Client: What is the target, and where is the site?

Consultant: It is a CinA family protein from Ureaplasma, possibly just one domain. The site spans exposed strands, neighbouring helices and loops, and the end of the chain.

Client: The target sequence is: MVKKIKEYFESHKLTLSTCESATCGALASMLAEEAGISSFYKGGIVSYAKETKINLVGVDLKIIEDKGTISAETAKELARKTNQLLNTHVCLSVTGNAGPSGDENKEVGLFYVGVAVNDFCFAKEMQISDKGRLKNRIEMAFDALAYLSKILEK

The starting binder, a nanobody, is: QVQLVESGGGLVQAGGSLRLSCAASGSDNYLRIRGWYRQAPGKQRELVAAITESGITDYADSVKGRFTISRDNAKNTVYLQMNSLKPGDTAVYYCNLFPGGYSPFIHYWGQGTQVTVSS

Computed backbone of the complex, before any changes:
């Protein structure tokens, strides 16, 4: 999967960034398993705390007040703002609840994937079964990459 | 090089409907995410709706349930069906696509089509 993503970005001369919350680096690590990702991957932000989402990434406080940190709207803003900060064509974001307990009255395994493509934004609500915090983060990262592939596929 | 032509705007009473079209022409564009933006006087341009080549859609909250983006691959055309129009929908509507050029900072915009919703 990562190999196909790499081929897509290289052939179209596109760049990728990431913005992670619950996956906390697992997404970037999964990308890094493929050799030569520096050809397209510019880096990412781990926006774990609410304050990091607001102060570093620049998510509008009203969005977080109205929708919370685990929402489609926040996922889109994380992707859009990170695209601008890192000057990339595409940004993939994840925000959600990896466990062990719920956050913002959200079920463990609930997450949102955001994809910003230039000025276009997409988000998808996803749910995985709780397999423990470590495995949940890995599965969320995998599902985020799969969604990115679907957004870009012909 | 891609050329974009928006059409279908006009004057309509509140509660009415309009269908916007965006025809694209030029060399083959295999990776066209298409969308509609709007800009009202004195406001920033906002994304209204987007659709991927495979048909995945996303909408601004202000238009969900009222607007529908669709595409006709044979005509290389994207549509915006606008129902239950409100005076707040008054704006110039623009289409765009990804990739919007050879640089992430360059966008190709058409002339736009004016939509005016009277009360």

Consultant: Numbering runs sequentially along each chain, with no antibody scheme. All structures and effects on binding here are a model's plausible guesses, not measurements.

Client: The first round changes the binder's Ser54 to Gln and Thr57 to Leu, both in CDR2. What happens?

Consultant: Predicted affinity is lower. Ser54 only grazes the target's Lys150 and Glu153, whereas Gln hydrogen-bonds to the backbone of Lys154. Position 57 just brushes the target's Phe122 either way. These contacts don't explain the decline, and the starting design remains the current lead.

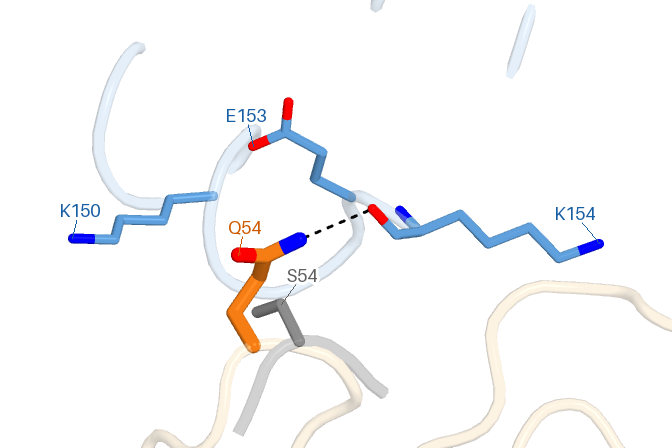
Ser54 to Gln near Lys150, Glu153 and Lys154, with the old side chain gray, the new one orange and target residues blue. Each close-up shows one of several predicted models, with close polar atoms joined by dashes; some don't hold up in repeat predictions, and the text doesn't count them.

Client: What about Tyr30 to Phe in CDR1, with Phe98 to Tyr in CDR3?

Consultant: Predicted affinity is about the same, so neither is kept. Position 30 has no steady contact in either form. Tyr98 retains Phe98's packing on the target's Asn118 and Phe120 but gives up Leu14, His89 and Val117, which suggests those are less essential here.

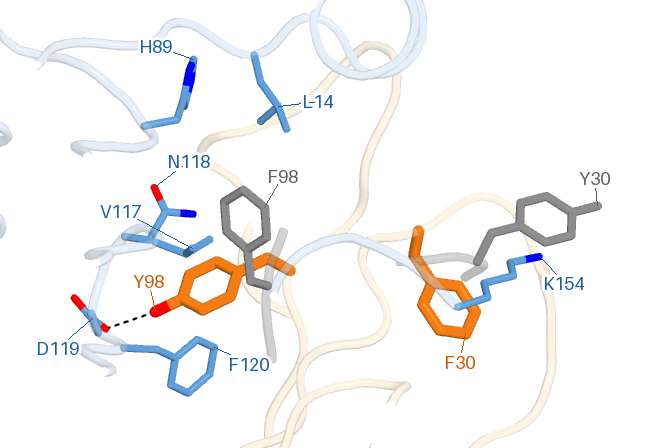
Phe98 to Tyr and Tyr30 to Phe, with target residues including Val117, Asn118 and Phe120.

Client: And Leu31 to Phe in CDR1, with Thr52 to Arg in CDR2?

Consultant: The calculation strongly disfavors them and finds no reliable pose. Leu31 rests on the target's Tyr8, and Thr52 on Phe122 and Ile151. A long, charged arginine probably suits that hydrophobic patch badly, though Phe31 may share the blame.

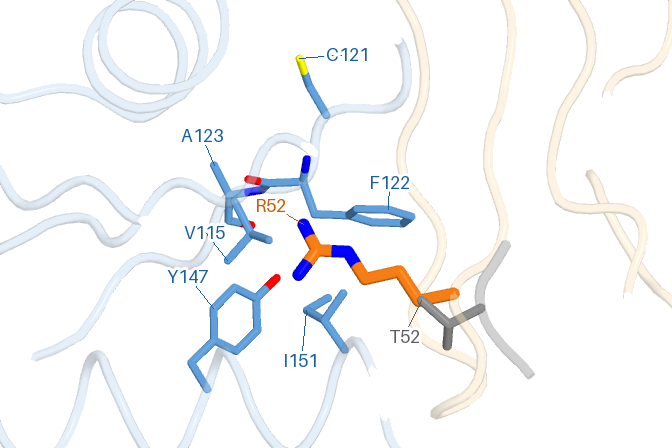
Thr52 to Arg, laid onto the earlier design's pose, near target residues including Phe122 and Ile151.

Client: How do Gly35 to Gln in CDR1 and Phe98 to Met fare?

Consultant: This is a far poorer predicted binder, with no trustworthy placement. Gly35 lies just within reach of the target's Phe120, where glutamine may not fit. Methionine also removes the ring that Phe and Tyr both lay against Phe120. Either could be responsible.

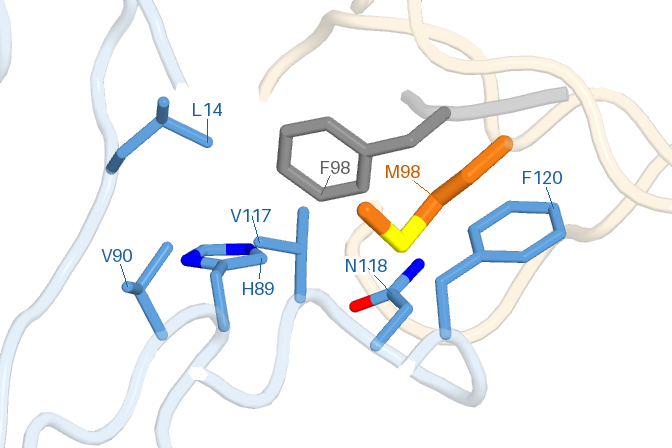
Phe98 to Met, laid onto the earlier design's pose, near target residues including Val117, Asn118 and Phe120.

Client: Suppose Arg32 goes to Glu in CDR1, and Thr52 to Val?

Consultant: That is expected to help, and the result becomes the current lead. Position 32 makes no lasting contact before or after. Valine keeps threonine's shape and its packing on the target's Phe122 and Ile151, but swaps a hydroxyl for a methyl, plausibly a better match for nonpolar neighbours. The charge reversal could also contribute.

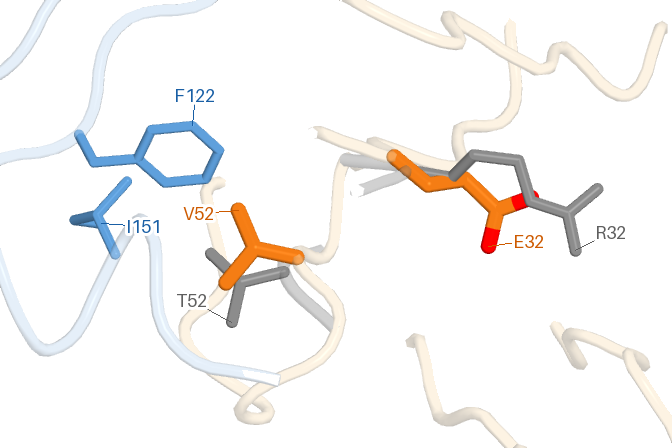
Thr52 to Val and Arg32 to Glu, with the target's Phe122 and Ile151.

Client: What comes of Ser54 to Tyr, with Phe105 to Glu in CDR3?

Consultant: Predicted affinity is much lower, and the pose becomes uncertain. In the current lead, Ser54 hydrogen-bonds to the target's Lys150 backbone and touches Glu153, while Phe105 lies against His89 and Asn118. Tyrosine may be too bulky, or glutamate unwelcome near the target's acidic Asp119.

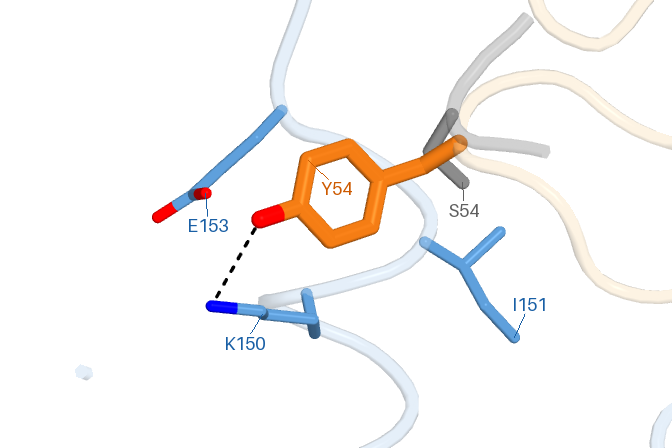
Ser54 to Tyr beside the target's Lys150, Ile151 and Glu153.

Client: And Leu31 to Glu with Ser54 to Phe?

Consultant: They are expected to hurt badly, and no convincing complex emerges. Leu31 now sits against the target's Val117 and Leu152, a greasy setting for a carboxylate. Phenylalanine at 54 adds bulk and has no hydroxyl to offer the Lys150 backbone. Both are plausible causes.

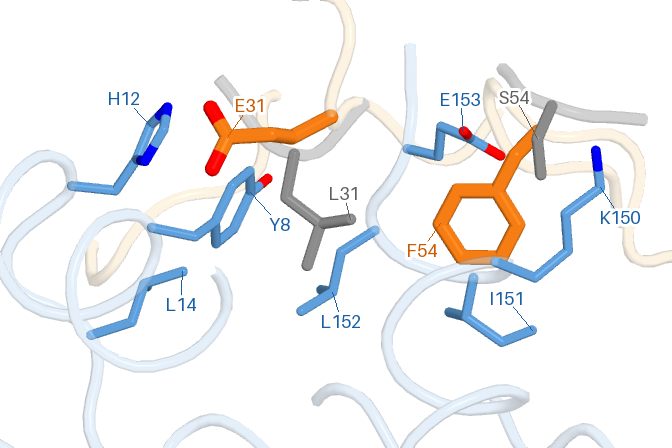
Ser54 to Phe and Leu31 to Glu, laid onto the earlier design's pose, near target residues including Lys150, Leu152 and Glu153.

Client: What about Ser54 to Gly and Ile56 to Val, both in CDR2?

Consultant: The pair is heavily disfavored by the calculation. Glycine loses the hydrogen bond to the target's Lys150 and only skims Glu153. Val56 keeps Lys150 and Ile151 but trades Phe122 for Tyr147. With larger and smaller replacements both faring poorly, serine's short polar side chain may matter, though it never changes alone.

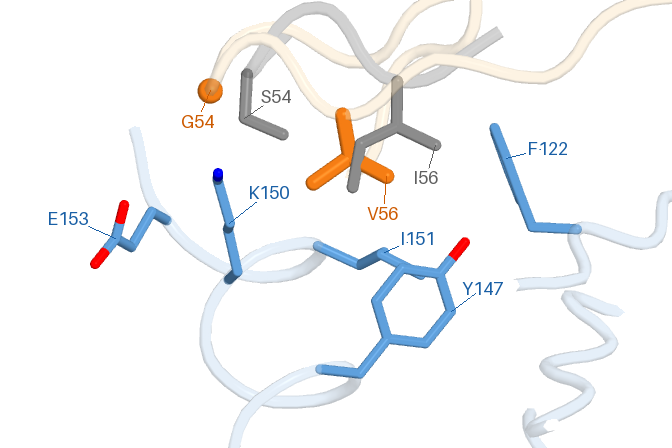
Ile56 to Val and Ser54 to Gly, with the target's Phe122, Tyr147, Lys150, Ile151 and Glu153.

Client: How about Ile56 to Val with Asp58 to Asn in CDR2 and Tyr102 to Phe in CDR3?

Consultant: That makes a much poorer predicted binder, without a dependable pose. Asp58 forms a salt bridge with the target's Lys76, which neutral asparagine cannot. That is a reasonable suspect, but the edits also shorten Ile56 beside the target's Phe122 and strip the hydroxyl from Tyr102, which leans on Lys13.

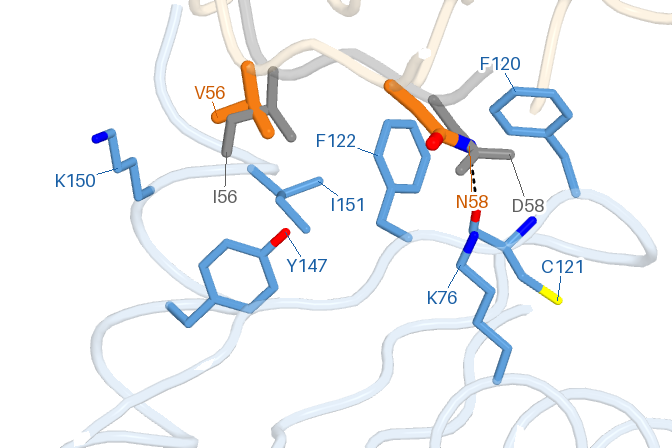
Ile56 to Val and Asp58 to Asn, with target residues including Lys76, Phe122 and Ile151.

Client: And Ile56 to Val with Gly100 to Leu in CDR3?

Consultant: Predicted affinity is higher, and both edits enter the current lead. Gly100 hardly reaches the target's Leu14, whereas leucine packs on Val117 and its backbone hydrogen-bonds to Tyr8. Val56 keeps Phe122, Lys150 and Ile151 and adds Tyr147. Since valine can be accommodated, its partner edits probably account for the two preceding setbacks.

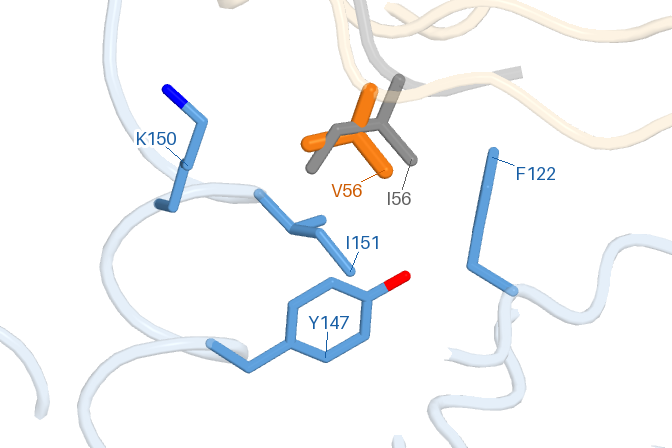
Ile56 to Val against the target's Phe122, Tyr147, Lys150 and Ile151.

Client: What follows from Ala50 to Val in CDR2 and Leu100 to Gln?

Consultant: They are expected to hurt considerably. Gln100 loses the target's Val117 and the bond to Tyr8, merely brushing Tyr8 and Leu14, so this spot seems to prefer a hydrophobic side chain. Val50 still meets Phe120 and Phe122, but the binder's Val56 leaves Phe122, perhaps through crowding.

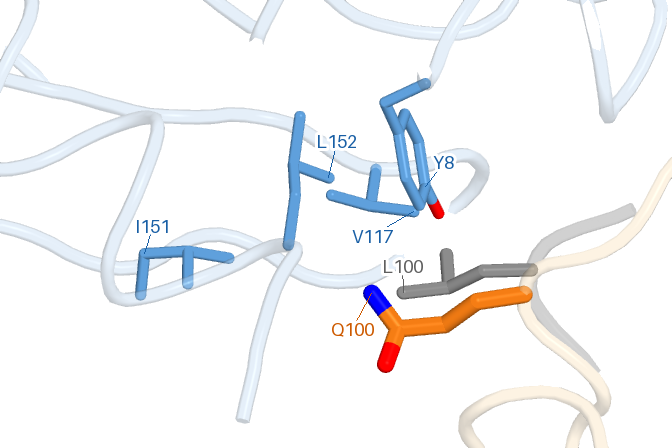
Leu100 to Gln near the target's Tyr8, Val117, Ile151 and Leu152.

Client: And Ala50 to Pro with Tyr102 to Gln?

Consultant: The calculation disfavors them. Pro50 still contacts the target's Phe120 and Phe122, though proline can distort a strand. Tyr102 now packs on the target's Lys13 and His89 and shares a backbone hydrogen bond with His12, while glutamine holds none of these. The binder's Leu100 also loses its bond to Tyr8, suggesting a loosened CDR3.

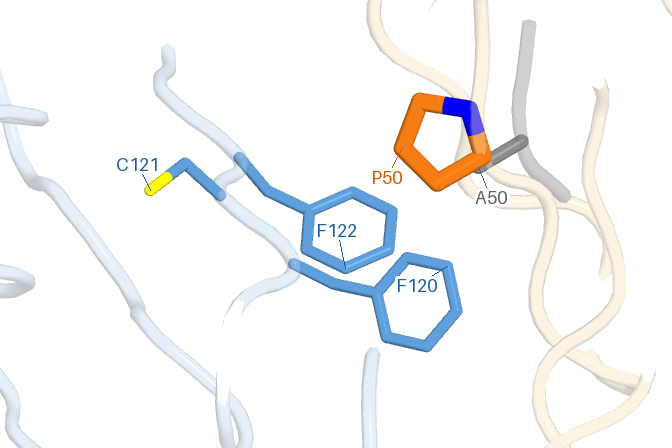
Ala50 to Pro against the target's Phe120, Cys121 and Phe122.

Client: What about Ile33 to Trp in CDR1, Val52 to Phe and Tyr102 to Phe?

Consultant: Predicted affinity is far lower, and the model cannot place the binder confidently. Ile33 nestles against the target's Val117, Phe120 and Phe122, and Val52 against Phe122 and Ile151. Large rings probably overfill this space, although the hydroxyl lost at 102 could also count.

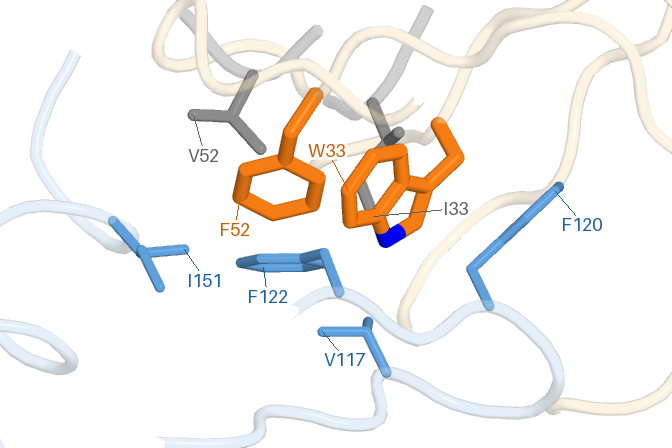
Ile33 to Trp and Val52 to Phe, with the target's Val117, Phe120, Phe122 and Ile151.

Client: How do Pro99 to Leu and Pro104 to Arg, both in CDR3, turn out?

Consultant: This is a better predicted binder, and it takes over as the current lead. Neither position steadily touches the target, before or after. However, the binder's Leu100 gains packing on the target's Leu14 and His89, and its Ser103 gains a backbone hydrogen bond with Lys13. Removing the prolines may let the loop settle differently.

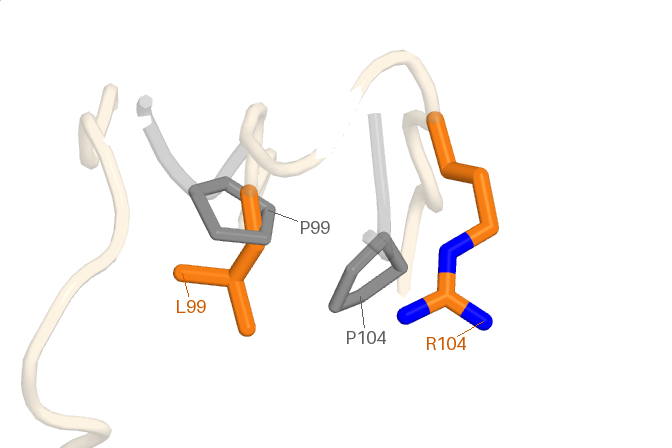
Pro99 to Leu and Pro104 to Arg, with no target residue close enough to be drawn.

Client: And Val52 to Met with Tyr59 to Phe, both in CDR2?

Consultant: They are expected to hurt. Position 59 has no stable contact either way. Met52 still packs on the target's Phe122 and Ile151, but the binder's Glu53 loses its salt bridge to Lys154, and Ser54's hydrogen bond shifts from Lys150 to Ile151. The longer side chain may displace the loop.

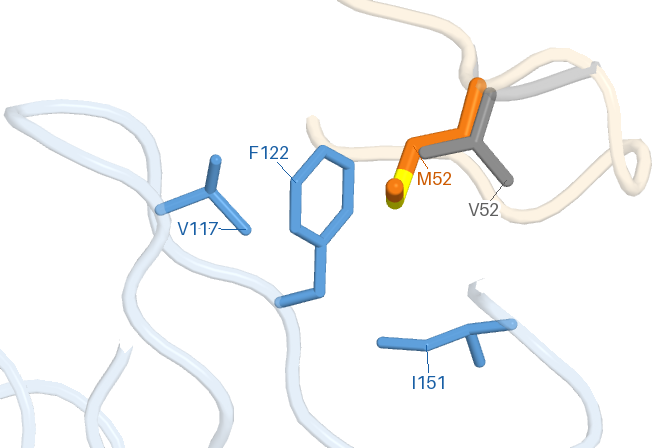
Val52 to Met beside the target's Val117, Phe122 and Ile151.

Client: What about Asp28 to Ser in CDR1, Val56 to Ile and Phe105 to Lys?

Consultant: The calculation favors them, and all three join the current lead. Ser28 makes a backbone hydrogen bond to the target's Lys154, where aspartate had no steady contact. Lys105 keeps the packing on Asn118 and adds a hydrogen bond to it. Ile56 touches the same residues as valine. The new polar contacts may explain the gain, but no edit is isolated.

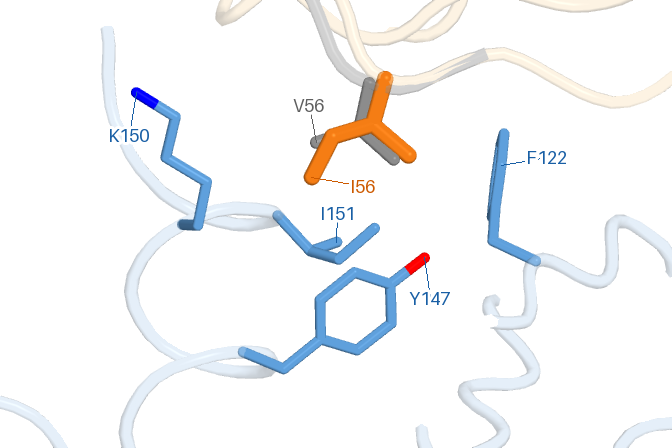
Val56 to Ile against the target's Phe122, Tyr147, Lys150 and Ile151.

Client: Which design is best overall?

Consultant: That one, a far better predicted binder than the start, with a confidently modelled interface. It carries Asp28 to Ser, Arg32 to Glu, Thr52 to Val, Pro99 to Leu, Gly100 to Leu, Pro104 to Arg and Phe105 to Lys. Its sequence is: QVQLVESGGGLVQAGGSLRLSCAASGSSNYLEIRGWYRQAPGKQRELVAAIVESGITDYADSVKGRFTISRDNAKNTVYLQMNSLKPGDTAVYYCNLFLLGYSRKIHYWGQGTQVTVSS

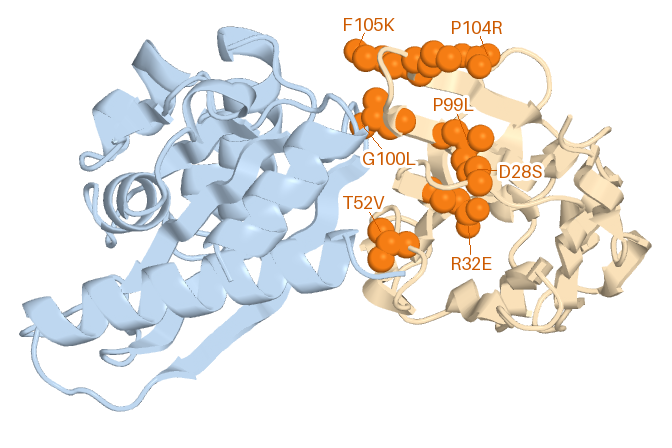
The whole final complex, with the target pale blue, the binder pale orange and side chains that differ from the start as orange spheres.

Client: So what does this target want from a binder?

Consultant: The predictions favor close, modestly sized hydrophobic cover for the target's Val117, Phe120, Phe122, Ile151 and Leu152. The binder supplies it with Leu31, Ile33, Leu47, Ala50, Val52 and Ile or Val at 56, plus an aromatic ring at 98. In CDR3, they favor Leu100 against the target's Leu14 and His89, Tyr102 beside His12, and no prolines at 99 and 104.

Around that core, they favor matched polar partners: the binder's Asp58 for the target's Lys76, Glu53 for Lys154, Ser54 for the Lys150 backbone and Lys105 for Asn118. Because edits always come in groups, each preference is an inference. The calculation argues against extra bulk at 33, 35, 50 or 52, charge or polarity at 31, 52 or 100, glutamate at 105, and giving up Ser54, Asp58 or Tyr102.